The antibody Fv studied here covers a largely polar surface of the divalent-cation tolerance protein CutA: a helix rich in glutamate and arginine, the end of a second helix, and the loops and strands beside them.

CutA sequence: MSARLVVLCASNSEEEARRIARAVVGKQLAACVNIVPGATSIYRWEGAIEEASEWLLLMKTTAAAYPHLEREIRALHSYSVPEIIALPIERGAESYLSWMDAGTVTGDAT

Starting antibody: VH: QITLKESGPTLVKPTQTLTLTCTVSGFSLTSYYVHWIRQPPGKALEWLGVIFTNGNKKYNAAFMSRLTITKDNSKNQVVLTMNNMDPVDTATYYCARVNLSSLAIEYWGQGTLVTVSS VL: DIQMTQSPSSLSASVGDRVTITCKASQDIFFMLAWYQQKPGKAPKLLIYDASNRATGVPDRFSGSGYGTDFTFTISSLQPEDIATYFCQQLLYYPFTFGQGTKLEIK

Co-folded model of the target and the binder:
């Protein structure tokens, strides 16, 4: 049984966010992706403070699927250094967590 | 209403540089990508490249050594520049946009035929 | 790059016939495939997205199926206005490549 994760990823457009979400769910690398519009990202890049409007993706997945998930996001993402970070799910409704497990690939046979 | 319209020269001599402008209306270049696609007469469509909302680009590797896509968000314009034109580059050139509900290229300009000949 | 191989390259059929066109991807694109109709002198028109969904306003006689690498586009009962060239396109990985097209004519 693999640890469950929420993976945070930011995208510069709804088009990219939807394309990433469809691909990772379709390949069972994530069970579900929420796309949240209206994020304002403020960050330092090459010596300047920059600001961008972004779409935040919340990807529900497992530790077993994560290496493949990250690889797929990198292949689809327009940024050279995309935001991809994982948080452990400490607790969740058992029926939902079981649904997540059933909806993602196992890592033992990759 | 969402529209895209290509403009520029229709005749170019071999070795010259082609510059085409796509003027968009009904959407913001800060919110949507614009794709360039061409079609040689009687042949398949060829995807050339895309300019992202932040100004970064992805090019088809077959063309990337001579292709540049730029934009001006305030003028609603996307510009395609292709160096060292050859008769095989004779094609109708389209700019286009995805529909978010289909994630397919649903909005096309009417296209402009560019002929490359001596 | 993902190569899209479309078959046949041309096709002649009678009004009312069932027409089938296939498209094969060189690698797994799961359902990320679109079908377009293009009439002479016009830009392509989207007919099918996600392999099987009809775009808004597209008649029921047009359908698509497939998953992975092998895809089929069908016109259930050919109409005179369906004379066109039909293209598939994969929409998973850049560059978003097209099939070479199928020219459809009415006998």
């Amino acid at each position: 049984m693999s640890a469950r994760l929420v993976v945070l990823c930011a995208s510069n457009s709804e088009e990219e966010a939807r394309r990433i979400a469809r691909a990772v769910v379709g390949k069972q690398l994530a069970a579900c992706v929420n796309i949240v519009p209206g994020a304002t990202s403020i960050y330092r890049w090459e010596g300047a403070i920059e600001e961008a409007s972004e779409w935040l993706l919340l990807m529900k997945t497992t530790a077993a699927a994560y290496p493949h998930l990250e690889r797929e996001i990198r292949a689809l993402h327009s940024y050279s250094v995309p935001e991809i970070i994982a948080l452990p799910i400490e607790r969740g409704a058992e029926s939902y967590l079981s649904w997540m497990d059933a909806g993602t690939v196992t890592g033992d046979a990759t | 209403q969402i529209t895209l319209k290509e403009s520029g020269p229709t005749l170019v001599k071999p070795t010259q540089t082609l510059t085409l402008t796509c003027t968009v209306s009904g959407f913001s270049l800060t919110s949507y990508y614009v794709h360039w696609i061409r079609q040689p007469p009687g042949k398949a469509l060829e995807w050339l490249g895309v300019i992202f909302t932040n100004g970064n680009k992805k090019y088809n590797a077959a063309f990337m050594s001579r292709l540049t896509i730029t934009k001006d968000n305030s003028k609603n314009q996307v510009v395609l520049t292709m160096n060292n034109m050859d008769p095989v580059d004779t094609a109708t050139y389209y700019c286009a946009r995805v529909n978010l509900s289909s994630l397919a290229i649903e909005y096309w300009g009417q296209g402009t035929l560019v002929t490359v000949s001596s | 790059d993902i190569q899209m191989t479309q078959s046949p390259s041309s096709l002649s059929a009678s009004v009312g016939d069932r027409v089938t066109i296939t498209c094969k991807a060189s690698q797994d694109i799961f359902f990320m495939l679109a079908w377009y109709q293009q009439k002479p002198g016009k830009a392509p028109k989207l007919l099918i997205y996600d392999a099987s969904n009809r775009a808004t306003g597209v008649p029921d006689r047009f359908s698509g199926s497939g998953y992975g690498t092998d895809f089929t586009f069908t016109i259930s009962s050919l109409q005179p206005e369906d004379i066109a060239t039909y293209f598939c396109q994969q929409l998973l990985y850049y560059p978003f490549t097209f099939g070479q097209g199928t020219k459809l004519e009415i006998k």

Every structure and outcome below comes from a model that predicts structures, and no binding has been measured. Antibody residues are marked HC (heavy chain) or LC (light chain), and unmarked residues belong to CutA. Numbering is sequential along each chain. Each variant is built on and compared with the reference, the best design so far.

What is the binding consequence of HC F to Q at position 52, HC A to S at position 104 and LC L to I at position 92? HC F52 rests on S78, HC A104 has no stable contact, and LC L92 grazes both helices.

Prediction: Enhanced binding, and all three edits enter the reference. HC Q52 only brushes S78, HC S104 stays unengaged and LC I92 still grazes the helices. These contacts do not explain the gain.

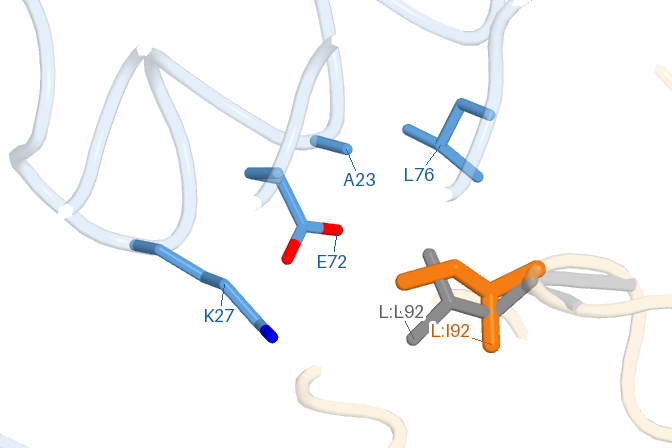
LC L to I at position 92 near A23, K27, E72 and L76, with the old side chain gray, the new one orange and CutA residues blue. These views use one predicted model apiece and draw its polar contacts as dashes; only those that persist from model to model count as bonds in the text.

What do LC F to Y at position 30 and LC M to Y at position 32 do to binding? In CDR-L1, LC F30 lies against A23, G26 and K27, while LC M32 skims R19 and R22.

Prediction: They weaken it. LC Y30 loses A23, while LC Y32 contacts R22 and A23 and hydrogen-bonds to their backbone. The added bonds may not repay the cost of burying hydroxyl groups.

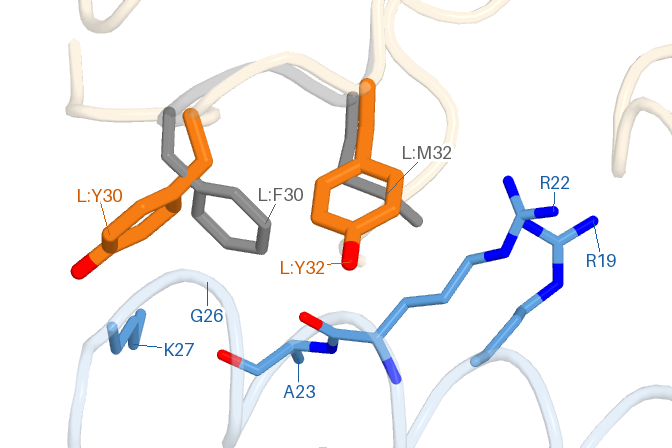
LC F to Y at position 30 and M to Y at position 32, with R19, R22, A23, G26 and K27.

Could HC T to A at position 53 with LC L to N at position 91 weaken the interaction? HC T53 lightly touches N12 and S13, and the LC L91 backbone hydrogen-bonds to R19.

Prediction: Yes, it likely weakens it greatly. HC A53 has no lasting contact, and LC N91 keeps the backbone bond. Such small changes leave the size of the loss unexplained.

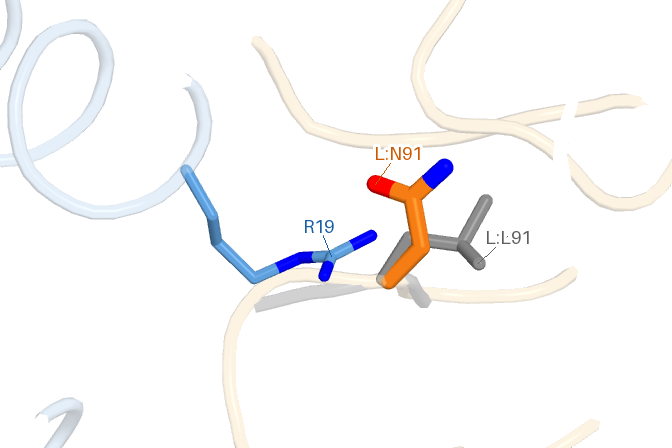
LC L to N at position 91, beside R19.

What follows for binding when HC T to A at position 53 and LC L to N at position 91 join LC Y to Q at position 93? In CDR-L3, LC Y93 hydrogen-bonds to K27 and E72 and leans on E72 and L76.

Prediction: Greatly reduced binding. The antibody cannot be placed reliably, so its new contacts are unknown.

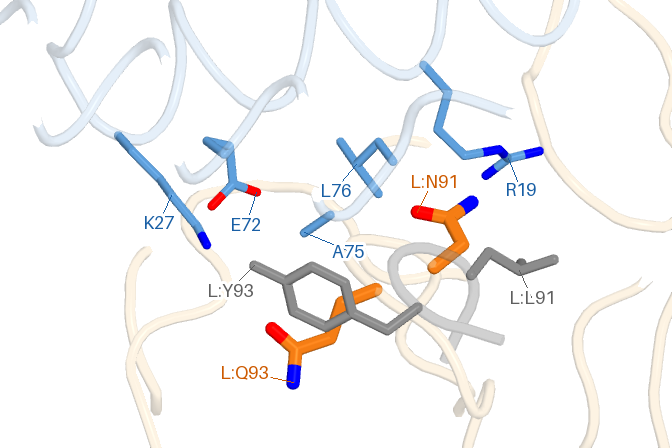
LC Y to Q at position 93 and L to N at position 91, with R19, K27, E72 and L76.

What do HC N to S at position 54, LC D to Y at position 50 and LC F to Q at position 96 do to binding? HC N54 brushes N12 and Y79, LC D50 forms a salt bridge with R22, and LC F96 lies against R19.

Prediction: They weaken it severely, leaving the binding geometry uncertain. Removing the charged partner of one arginine and the aromatic partner of another is a plausible cause.

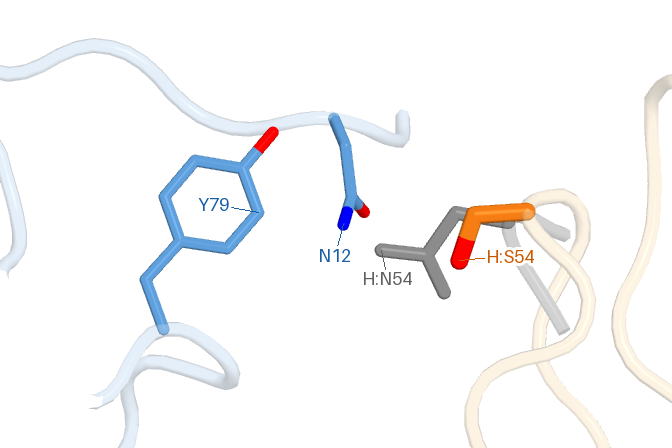
HC N to S at position 54, overlaid on the reference pose near N12 and Y79.

Could HC L to N at position 100, LC F to I at position 30 and LC Y to W at position 93 weaken the interaction? HC L100 covers E14 and E15, LC F30 meets A23, G26 and K27, and LC Y93 links K27 and E72.

Prediction: Yes, probably by a wide margin, and no dependable complex emerges. Tryptophan lacks tyrosine's hydroxyl and asparagine lacks leucine's nonpolar surface, but any of the edits could be responsible.

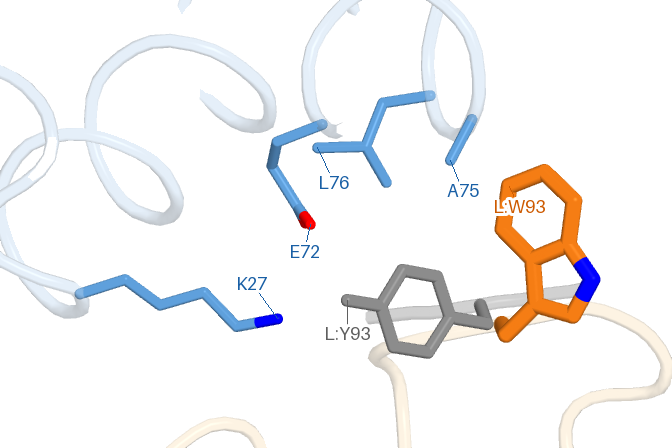
LC Y to W at position 93, overlaid on the reference pose near K27, E72, A75 and L76.

How does binding respond to HC S to Q at position 102 with LC Y to S at position 93? HC S102 just reaches R22, while LC Y93 engages K27, E72 and L76.

Prediction: Sharply reduced binding, with no trustworthy placement. Serine is probably too short to put its hydroxyl where tyrosine does, though the HC edit may contribute.

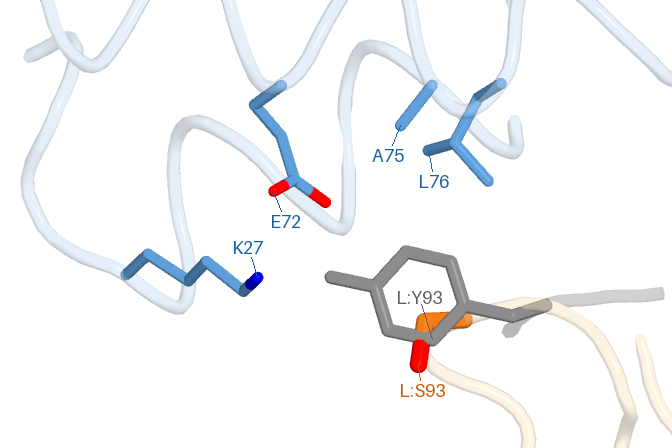
LC Y to S at position 93, with K27, E72, A75 and L76.

What does LC Y to Q at position 93 do alone? The tyrosine spans the helices, from K27 to E72 and L76.

Prediction: It weakens binding greatly. LC Q93 loses the hydrogen bonds and merely grazes L76. This isolates the tyrosine, whose value probably lies in a rigid ring that covers nonpolar surface while holding a hydroxyl near opposite charges.

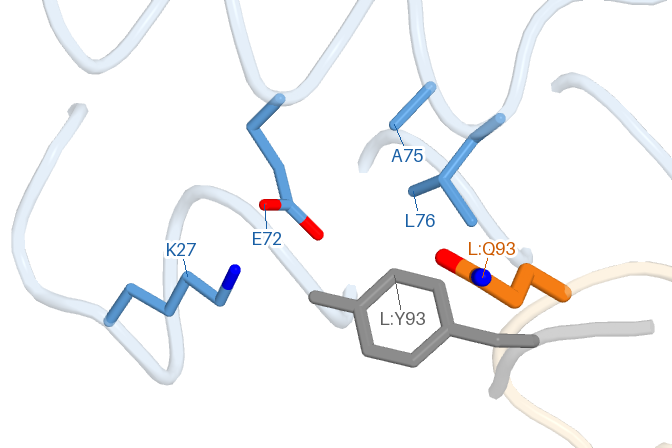
LC Y to Q at position 93, with K27, E72, A75 and L76.

Could HC S to N at position 102 weaken the interaction? This CDR-H3 serine makes only glancing contact with R22.

Prediction: Unlikely; it should stay similar, and the reference is unchanged. HC N102 gains a backbone hydrogen bond to R22, which may simply replace a bond to water.

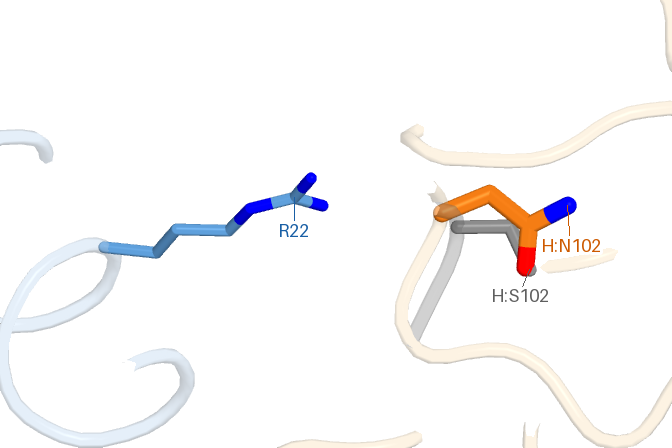
HC S to N at position 102, beside R22.

What is the binding consequence of HC T to A at position 53 alone? This CDR-H2 threonine sits loosely against N12 and S13.

Prediction: Reduced binding. Alanine holds no stable contact, suggesting that even a light touch helps this reference. The drop is smaller than when LC N91 accompanies it, implying that the LC edit carries its own cost.

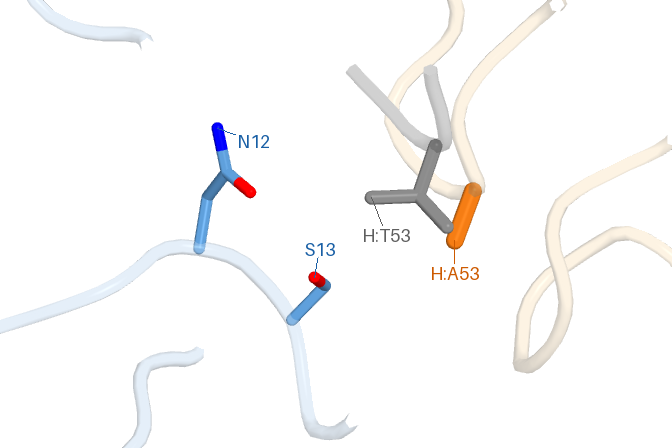
HC T to A at position 53, with N12 and S13.

What does HC Y to D at position 33 do to binding? This CDR-H1 tyrosine hydrogen-bonds to S13 and presses against S13 and E15.

Prediction: It strengthens binding greatly, and the variant becomes the reference. HC D33 keeps the S13 bond despite lying near the like-charged E15. HC H35 now hydrogen-bonds to E15 and HC Q52 to N12, while LC Y67 loses its bond to the G26 backbone. The shorter side chain may let its neighbours approach, outweighing the repulsion.

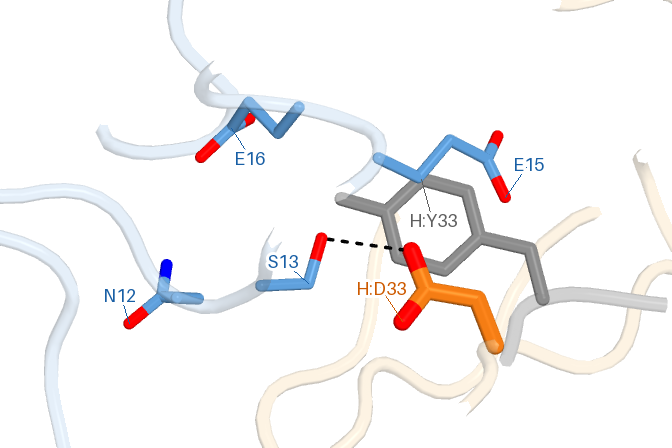
HC Y to D at position 33, with N12, S13, E15 and E16.

Could HC D to G at position 33 with LC L to D at position 91 weaken the interaction? HC D33 engages S13 and E15, and the LC L91 backbone bonds to R19.

Prediction: Yes, most likely severely. HC G33 loses contact, and HC Q52 loses hydrogen bonds to N12, E16 and S78, although other bonds appear. LC D91 keeps the backbone bond without adding a salt bridge. Small size alone seems insufficient at HC position 33, but the edits are not separated.

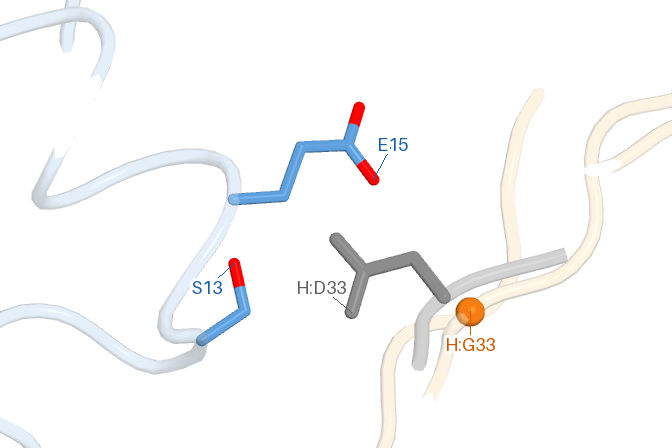
HC D to G at position 33, with S13 and E15.

How does binding respond to HC N to Q at position 54 with HC L to G at position 103? HC N54 now hydrogen-bonds to N12 and the S53 backbone, and HC L103 lies across R18, R19 and R22.

Prediction: Reduced binding. HC Q54 keeps the S53 bond but loses those to N12, and HC G103 scarcely reaches R22. An overlong amide and lost packing along the arginines could both matter.

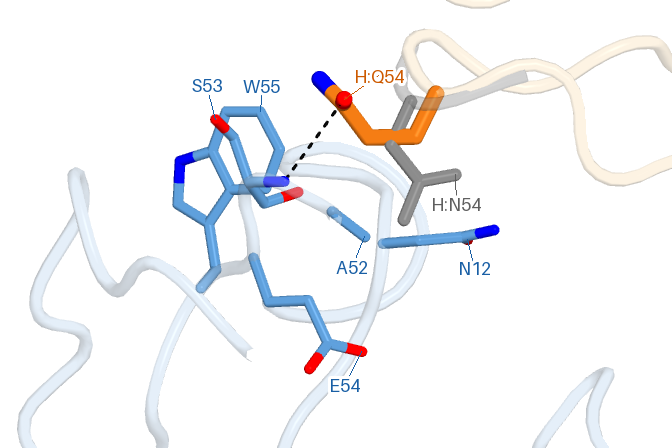
HC N to Q at position 54, with N12 and the strand from A52 to W55.

What do HC N to L at position 54 and HC L to F at position 103 do to binding? The asparagine bonds to N12 and S53, and the leucine covers the same arginines.

Prediction: They weaken it greatly. HC L54 touches N12 and S53 without hydrogen bonds, and HC N56 trades its bond to S78 for one to N12. HC F103 retains the arginines and adds E15. Disrupted CDR-H2 bonding seems the likelier cause, though the ring may also fit poorly.

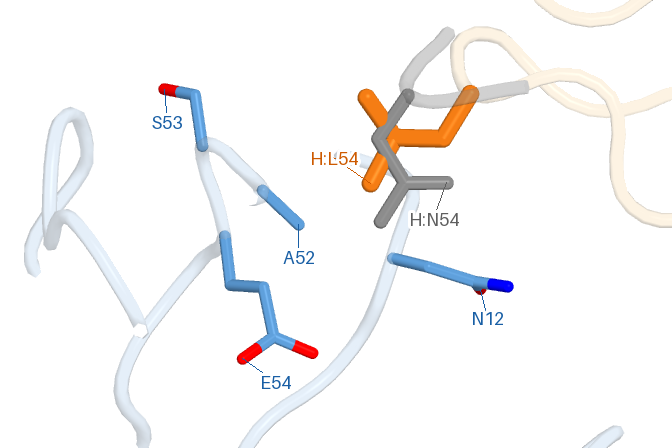
HC N to L at position 54, with N12, A52, S53 and E54.

Could HC D to G at position 33, HC L to I at position 100 and LC Y to S at position 94 weaken the interaction? HC D33 bonds to S13, HC L100 covers E14, E15 and R18, and LC Y94 bonds to E16 and touches S78.

Prediction: Yes, a large loss is likely. HC I100 keeps the same partners, whereas HC G33 and LC S94 fall out of contact, which points toward the shortened side chains.

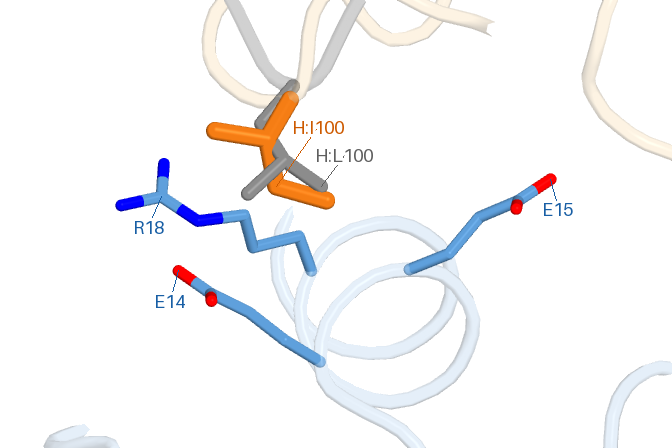
HC L to I at position 100, with E14, E15 and R18.

What is the binding consequence of HC N to S at position 56, HC L to F at position 100 and LC F to I at position 96? HC N56 bonds to S78 and touches N12 and Y79, HC L100 covers E14, E15 and R18, and LC F96 meets R19.

Prediction: Reduced binding. HC S56 bonds to Y79 instead, HC F100 keeps the same partners, and LC I96 loses R19. LC Y94 also switches its bond from E16 to R19. Removing the ring beside that arginine may contribute.

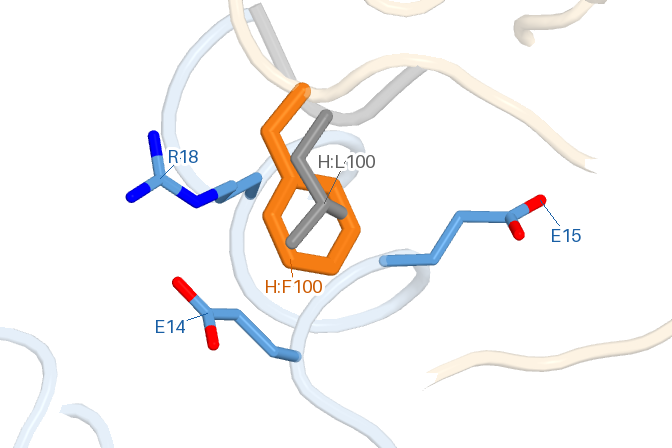
HC L to F at position 100, with E14, E15 and R18.

What do HC T to A at position 53 and LC F to I at position 31 do to binding? HC T53 now bonds to the N12 backbone and rests on S13, while LC F31 skims R22.

Prediction: They strengthen it, and both enter the reference. HC A53 nestles against S13 and W55, LC I31 makes no lasting contact, and HC S101 gains a backbone bond to R22. Since this alanine is unfavorable in the earlier reference, either HC D33 changes its surroundings or the LC edit supplies the gain.

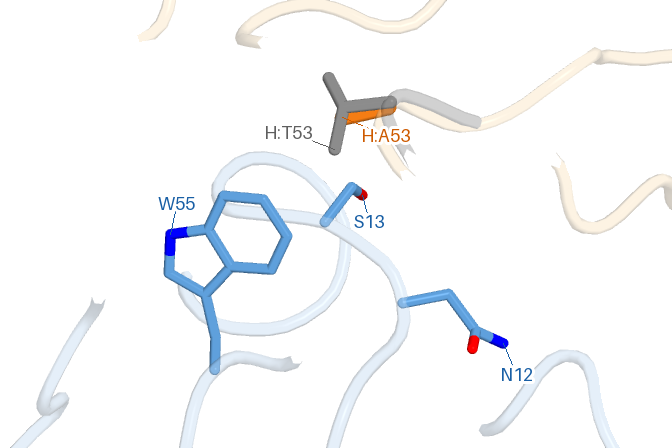
HC T to A at position 53, with N12, S13 and W55.

Could HC A to R at position 53 weaken the interaction? The alanine sits against S13 and W55.

Prediction: Yes, it likely does. HC R53 adds hydrogen bonds to the N12 and S53 backbones, but HC N54 loses its own bonds to them. The long side chain appears to displace a well-placed neighbour.

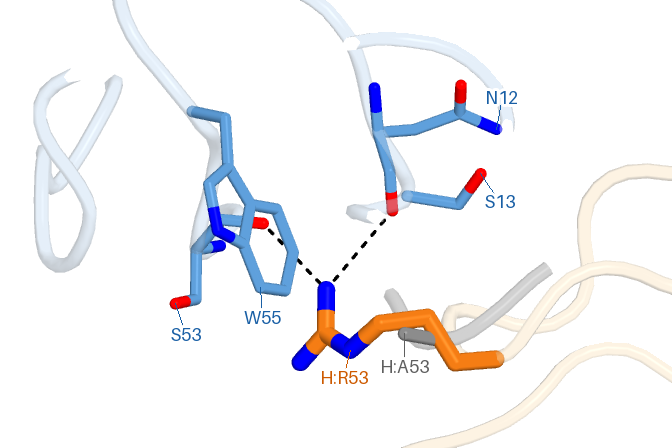
HC A to R at position 53, with N12, S13, S53 and W55.

The best design carries HC D33, Q52, A53 and S104 with LC I31 and I92. It has a confidently modelled interface and is predicted to bind far better than the starting antibody.

Final antibody: VH: QITLKESGPTLVKPTQTLTLTCTVSGFSLTSYDVHWIRQPPGKALEWLGVIQANGNKKYNAAFMSRLTITKDNSKNQVVLTMNNMDPVDTATYYCARVNLSSLSIEYWGQGTLVTVSS VL: DIQMTQSPSSLSASVGDRVTITCKASQDIFIMLAWYQQKPGKAPKLLIYDASNRATGVPDRFSGSGYGTDFTFTISSLQPEDIATYFCQQLIYYPFTFGQGTKLEIK

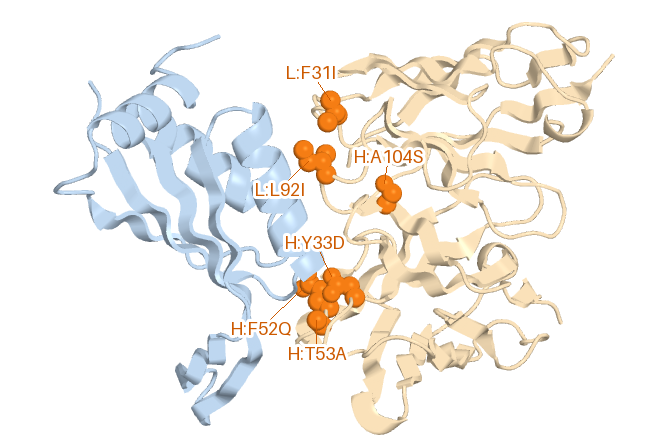
The whole final complex, with CutA pale blue, the antibody pale orange and side chains that differ from the start as orange spheres.

Around N12, S13 and S78, the predictions favor compact hydrogen-bonding side chains: HC D33, Q52, N54 and N56. HC D33 is the clearest single gain, and comes with HC H35 reaching E15. Within that arrangement, HC position 53 suits alanine better than arginine.

Along the charged helix, the favored design lays HC L100, HC L103 and LC F96 against the long glutamate and arginine side chains and pairs LC D50 with R22, although this evidence comes from combined edits. Between K27, E72 and L76, the predictions strongly favor tyrosine at LC position 93.

The changes to avoid are replacing that tyrosine and, less certainly, putting glycine at HC position 33, replacing HC N54 or making LC position 91 polar. An added hydrogen bond is not enough to improve predicted binding, particularly when neighbouring residues lose theirs.